# A nanobody against a YigZ family protein

Target, a YigZ family protein from an Acholeplasmataceae bacterium: MYTIKNAVVTEQIINKSRFITYLFPVATEDEAKAKLEEIRIKHADATHNCYCYIVGDTANIMKFSDDGEPSGTAGVVIYNCLEKNNLTNVLAIVTRYFGGIKLGAGGLVRAYSSSTAMAVEAAEISEIIHYAKVKITCDYSNLGLVEKHLSEYEIVNKTFSQKVEIEFIIPEPLVEDLKAKLIDYTKDSILFEILEIFNSI

Starting nanobody: QVQLAETGGGLVQPGGARTLSCAASESILRILAMGWYRQAPGKPRELVAEISNSGSIHYGDSLKGRFTISRDNAANTVNLQMNNLAPEDTALYYCNAIKWLGRDYQDYWGQGTQVTVSS

Predicted complex (target, then binder):
Amino acid sequence: MYTIKNAVVTEQIINKSRFITYLFPVATEDEAKAKLEEIRIKHADATHNCYCYIVGDTANIMKFSDDGEPSGTAGVVIYNCLEKNNLTNVLAIVTRYFGGIKLGAGGLVRAYSSSTAMAVEAAEISEIIHYAKVKITCDYSNLGLVEKHLSEYEIVNKTFSQKVEIEFIIPEPLVEDLKAKLIDYTKDSILFEILEIFNSI
Amino acid sequence: QVQLAETGGGLVQPGGARTLSCAASESILRILAMGWYRQAPGKPRELVAEISNSGSIHYGDSLKGRFTISRDNAANTVNLQMNNLAPEDTALYYCNAIKWLGRDYQDYWGQGTQVTVSS
Repeated sequence: MYTIKNAVVTEQIINKSRFITYLFPVATEDEAKAKLEEIRIKHADATHNCYCYIVGDTANIMKFSDDGEPSGTAGVVIYNCLEKNNLTNVLAIVTRYFGGIKLGAGGLVRAYSSSTAMAVEAAEISEIIHYAKVKITCDYSNLGLVEKHLSEYEIVNKTFSQKVEIEFIIPEPLVEDLKAKLIDYTKDSILFEILEIFNSI
Repeated sequence: QVQLAETGGGLVQPGGARTLSCAASESILRILAMGWYRQAPGKPRELVAEISNSGSIHYGDSLKGRFTISRDNAANTVNLQMNNLAPEDTALYYCNAIKWLGRDYQDYWGQGTQVTVSS
């Protein structure tokens, strides 16, 4: 999944209609709704404020609207463009000022598609990377070996009691390989716990 | 994947009438919209008429009520009745269909049929 780093505004004119496209990075559905309301107020006199937002690391929260355009000609078109680019944590708004020339359903699909694509092309896109906070519990005899294999990672806590507990941050795709290595080298004498999974956006 | 076959073009005298027909290779109820565009030499392609799968109709601005679009769902055809033709209507007329394929739309175009209004 990918997201955008910065807000984008683009514009084009198609058959005298003015299409203004906003892309906003948003972290939550409430944030998307608040930004949408801000743009609706700014463009209260526009003919249509069509939109789509997608939120969540798995793009699991989504909503779109045609905002008075014919059904299936705007909101879903915006959504399809965002989904095709594997985008999440984004709000897209395409504001239309009608210019006096009717576009038809085909013309609207083309206009909302190209308007959204133009804004996506202007955006700085970054990959969403997942991280794990992991705790290793080991005997003191294994401490040197464990620490050697953690040298590339950020250590966030160490606790020295009857056993050693080390908390660290690792990219999630690397977790299973590290776990397998440490279990093999310590003869399965460590406790390996994933405490949290998060992203670094 | 949608094939479009235009018929009905040809030479017409000023004030005359013509009907263009476009046959689609699949049910037109599954196509978002079908219609007609035209392109005169040296000009951009322009919308003539369009009918959606819901039955909504749109006409290009230059037609002044002289043209009528209709569809025949059983025959999978979209028809353009052109009346009171003038030399300015001389163009290559293209059938168009627009359809969703998953997350992408696809435009389908016929090869075009020439309408020539003699002066």

The site combines helical target residues (V77, N80, E83, K84, A105, G106, V109, R110, S113) with loop residues (P70 and G100 to G104). The binder's CDR2 lies against target G104 to G106, while CDR3 covers the helices. Numbering is sequential along each chain, with no antibody scheme applied. All structures and binding effects here, however plausible, are computed and have not been measured.

## CDR1 and CDR2 near target A105

If we introduce A33I, the prediction is much looser binding. In CDR1, A33 only grazes target A105, and with isoleucine no reliable pose emerges. The larger, branched side chain may not fit among its present neighbors.

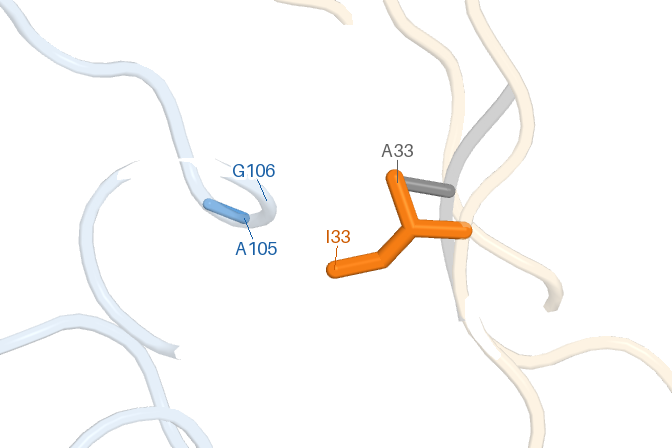
Binder change A33I near target A105 and G106, with the old side chain gray, the new one orange and target residues blue. In every panel, a dashed line is a polar contact in that particular model; a bond that most other predictions lack is treated as absent in the text.

It seems that H58F, placed in the starting design, is favorable to predicted binding. Both rings rest on target G104, so the contacts do not explain the gain, though a less polar ring may suit the exposed glycine backbone. F58 is carried forward.

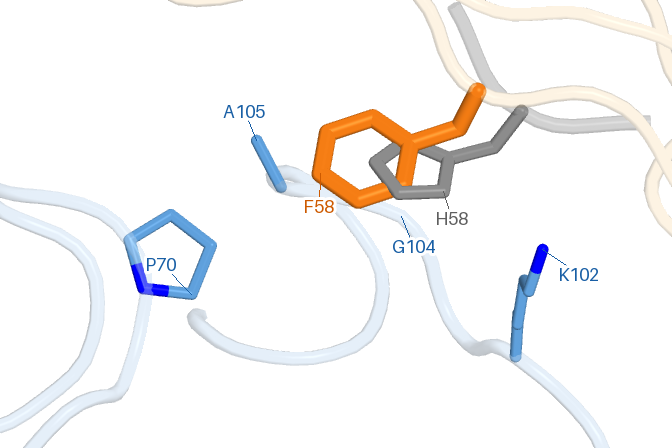
H58F beside target P70, K102, G104 and A105.

## CDR3 on the helices, with CDR2 alongside

For the complex, F58Y with R103S is predicted to be strongly affinity-reducing. Y58 still lies on target G104. In CDR3, serine keeps contact with target N80 but trades arginine's packing and salt bridge at E83 for a hydrogen bond. Either the shorter reach at 103 or the added hydroxyl at 58 could be responsible.

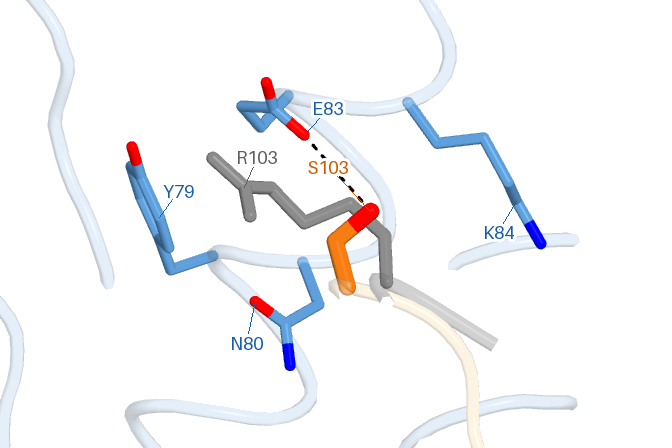
R103S beside target Y79, N80, E83 and K84.

With R103Y and Y105P, we see tighter modelled binding. Y103 gives up the salt bridge to target E83 but spreads across N80, E83 and K84. P105 keeps target V109 and S113 while releasing R110, and may stiffen CDR3. Binder L32 also gains packing on target V109, and binder D104 on K84. Both changes are kept, though their shares of the gain are unknown.

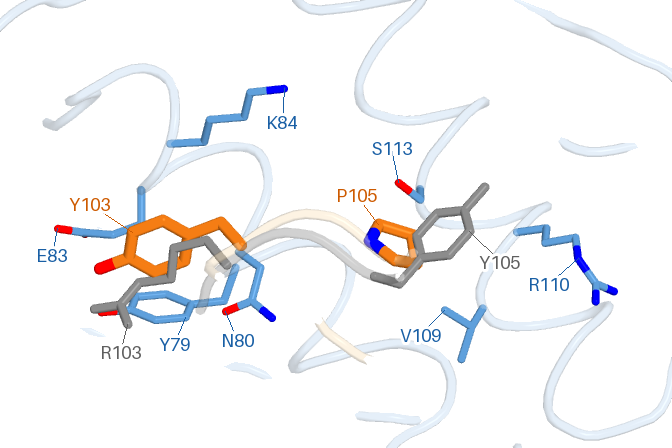
R103Y and Y105P with target Y79, N80, E83, K84, V109, R110 and S113.

Placed in the best design so far, I31V, F58H and Y103R appear inconsequential for predicted binding. Neither residue at 31 steadily touches the target, and H58 still meets target G104. R103 covers the same target residues as tyrosine and hydrogen bonds to N80. Since histidine fared less well at 58 earlier, small effects may be cancelling. None is kept.

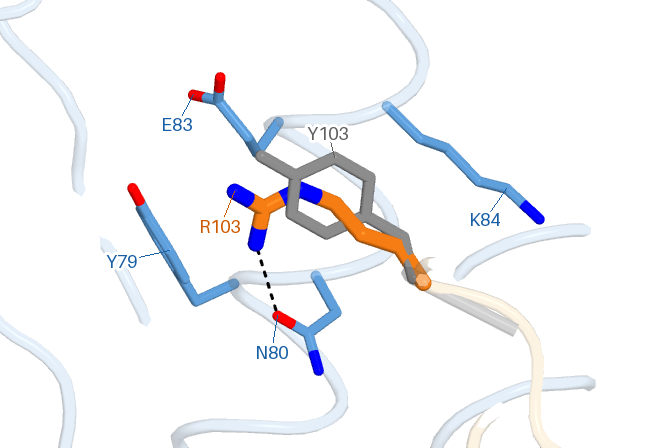
Y103R beside target Y79, N80, E83 and K84.

## The center of the site and target R110

The variant with E50Y, F58H and W100L is computed to lose much of its affinity. It has no dependable pose. E50 normally hydrogen bonds to the backbone of target A105 and G106, which tyrosine is unlikely to reproduce, and W100 spans target V77, N80 and V109 with more surface than leucine offers. These are likelier causes than H58, which earlier designs accommodate.

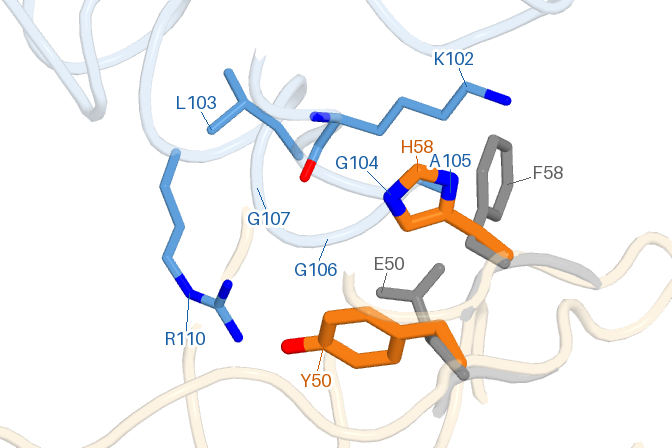
E50Y and F58H, laid onto the earlier design's pose, near target K102 to G107 and R110.

If we introduce F58M, P105L and D107T, expected binding is far looser. No convincing complex forms. The changes remove the ring on target G104, the rigid proline on V109 and S113, and the salt bridge to R110. Any of these losses could matter.

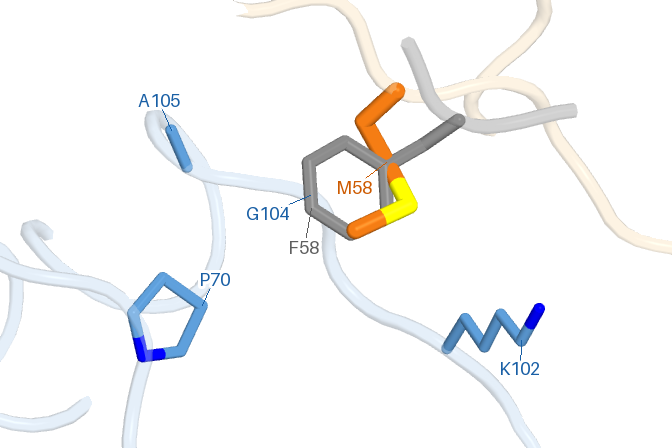
F58M beside target P70, K102, G104 and A105.

N96L on its own seems highly unfavorable to predicted binding. In CDR3, N96 hydrogen bonds to target R110, whereas leucine finds no lasting contact. Binder Y37 also loses its hydrogen bond to R110, and I98 loses its packing on V109 and R110, although F58 gains target A105. The asparagine probably helps hold the arginine within a polar network.

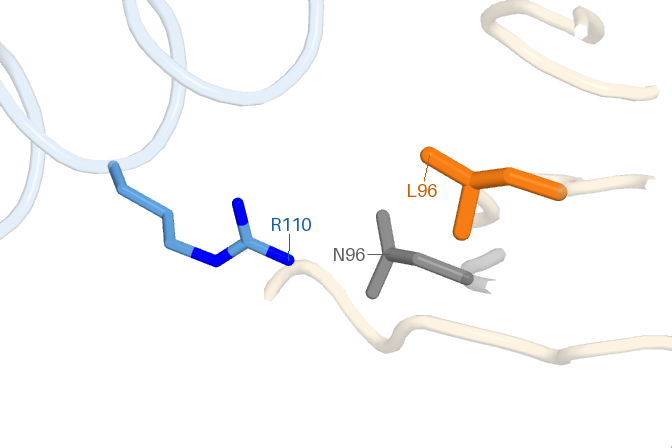
N96L beside target R110.

## The surface from target G104 to V109

Together, A33I, S52T and I98L are predicted to enhance affinity. I33 packs against target A105, which alanine only brushed, and T52 in CDR2 now just reaches it. L98 keeps target G106 and V109 but leaves R110, while F58 shifts from G104 to A105. Because A33I alone fared badly in the starting design, its fit seems to depend on its surroundings, perhaps the different branching at 98. All three are carried forward.

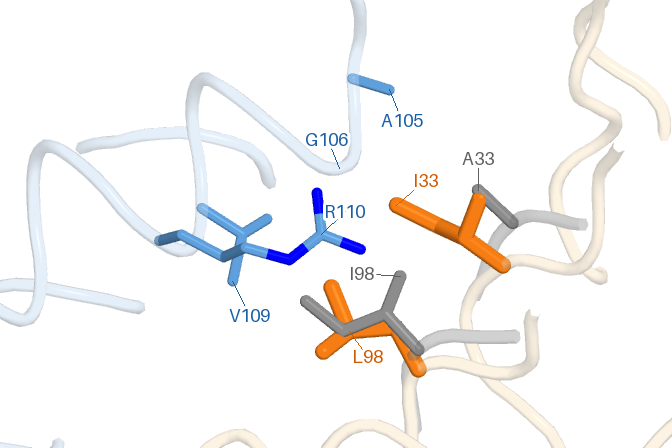
I98L and A33I with target A105, G106, V109 and R110.

When we add I33V, Y103R and P105H, modelled binding loosens. V33 still meets target A105, R103 adds a hydrogen bond to N80 and a salt bridge to E83, and H105 reaches R110 and hydrogen bonds to S113. F58 also regains target G104. These contacts do not explain the decline, but the cost of burying polar groups or losing proline's rigidity might.

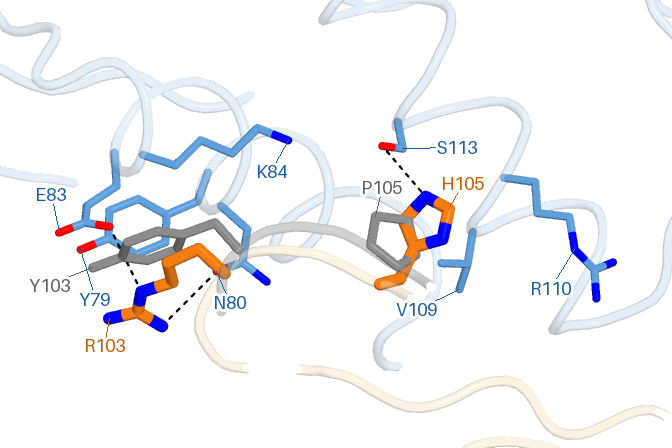
Y103R and P105H with target Y79, N80, E83, K84, V109, R110 and S113.

In the best design so far, I33L, E50Y and T52I look very unfavorable to predicted binding. The variant has no trustworthy pose. All three positions face target A105, so crowding is plausible, as is the loss of E50's backbone hydrogen bonds.

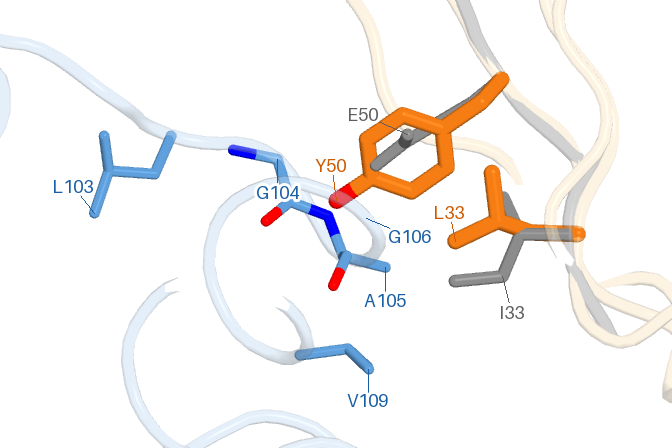
E50Y and I33L, laid onto the earlier design's pose, near target L103 to G106 and V109.

The combination of E50Q, F58Y and D107G sharply reduces computed affinity. Again the placement is uncertain. Glutamine keeps glutamate's shape but lacks the charge that probably suits the backbone NH groups of target A105 and G106. Tyrosine adds a hydroxyl where F58 meets target P70 and A105, and glycine removes the salt bridge to R110. The effects cannot be separated.

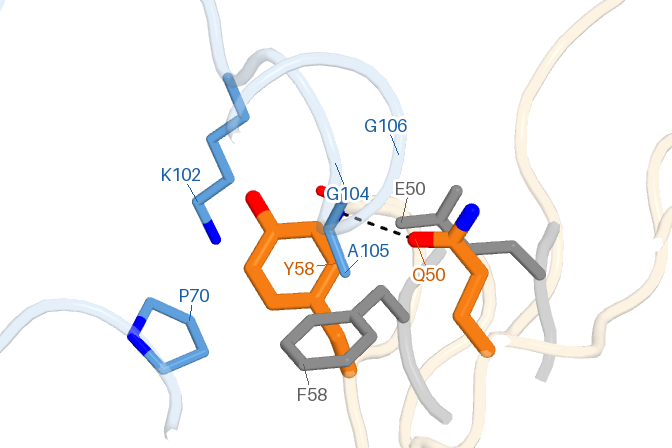
E50Q and F58Y with target P70, K102, G104, A105 and G106.

If we introduce I33V, L98Y and W100F, predicted binding becomes much looser. No pose is well supported. Tyrosine may be too bulky where L98 meets target G106 and V109, and phenylalanine may cover V77, N80 and V109 less fully than tryptophan. Valine at 33 also trims the side chain facing target A105.

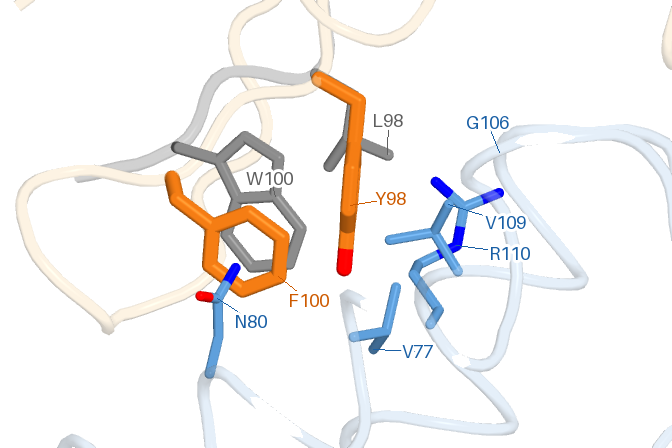
W100F and L98Y with target V77, N80, G106, V109 and R110.

## CDR1 position 32 and the polar rim

The set L32M, D104Y and D107M appears strongly unfavorable to modelled binding. It yields no credible pose. Methionine alters the residue resting on target V109, but the likelier cost is removing the aspartates that pair with target K84 and R110.

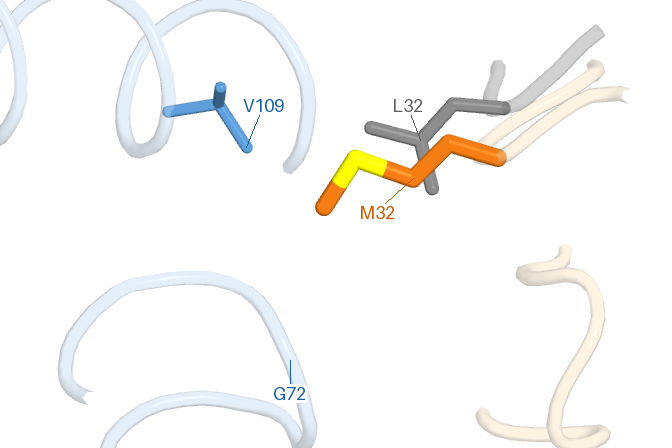
L32M beside target G72 and V109.

For the complex, L32Y, P105G and D107S bring a large predicted drop in affinity. Y32 leaves target V109 to pack on G72 and hydrogen bond to its backbone. G105 loses proline's hold on target V109 and S113, and S107 only skims R110, with no salt bridge. Binder E50 also stops packing on target G104.

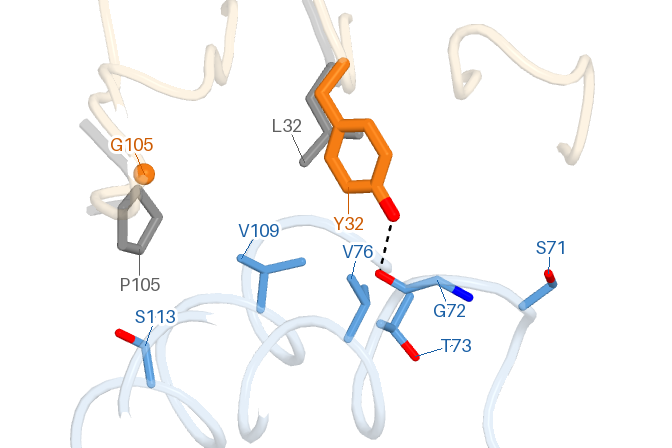
L32Y and P105G with target S71, G72, T73, V76, V109 and S113.

With L32Y and S56E, predicted binding holds about steady. Y32 makes the same move from target V109 to G72, and E56 in CDR2 lightly touches target P70 and S71, where serine had no regular contact. This suggests that the previous variant's loss comes mainly from P105G, D107S or both. Neither L32Y nor S56E is kept.

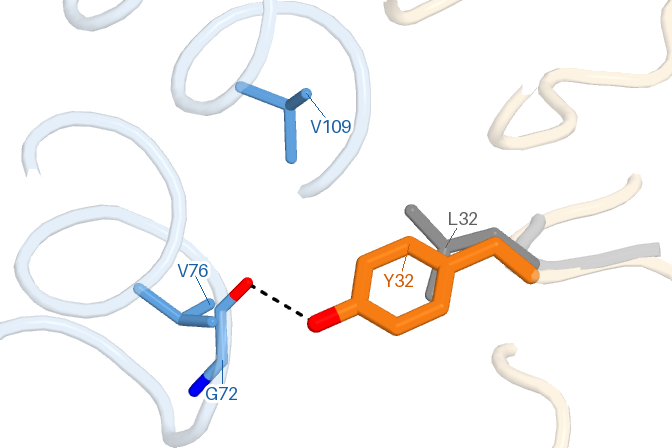
L32Y beside target G72, V76 and V109.

## What this target wants

The best design overall carries A33I, S52T, H58F, I98L, R103Y and Y105P. It is predicted to bind far better than the start, with a confidently modelled interface.

Final sequence: QVQLAETGGGLVQPGGARTLSCAASESILRILIMGWYRQAPGKPRELVAEITNSGSIFYGDSLKGRFTISRDNAANTVNLQMNNLAPEDTALYYCNALKWLGYDPQDYWGQGTQVTVSS

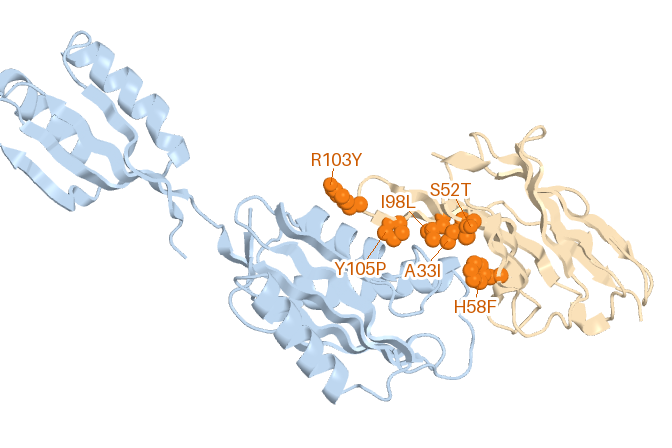
The whole final complex, with the target pale blue, the binder pale orange and side chains that differ from the start as orange spheres.

The predictions favor a polar anchor around target R110, made of binder Y37, N96 and D107, along with E50 against the backbone of target A105 and G106 and D104 opposite target K84. The evidence is clearest for N96, which was changed alone. Every variant replacing E50, D104 or D107 fares far worse, but always with other changes present.

Around these anchors, the predictions favor closely fitted, largely nonpolar side chains: I33 and F58 at target A105, L98 at G106 and V109, W100 across V77, N80 and V109, and P105 at V109 and S113. Position 103 appears to suit a large side chain covering target N80, E83 and K84, with tyrosine in the best design and arginine tolerated in one combination. Binder positions 31, 32 and 56 seem more forgiving.

The models argue against stripping the polar anchors, shrinking W100 or crowding target A105 and G106. Extra hydrogen bonds do not guarantee a predicted gain, and a change such as A33I has to be judged together with its neighbors.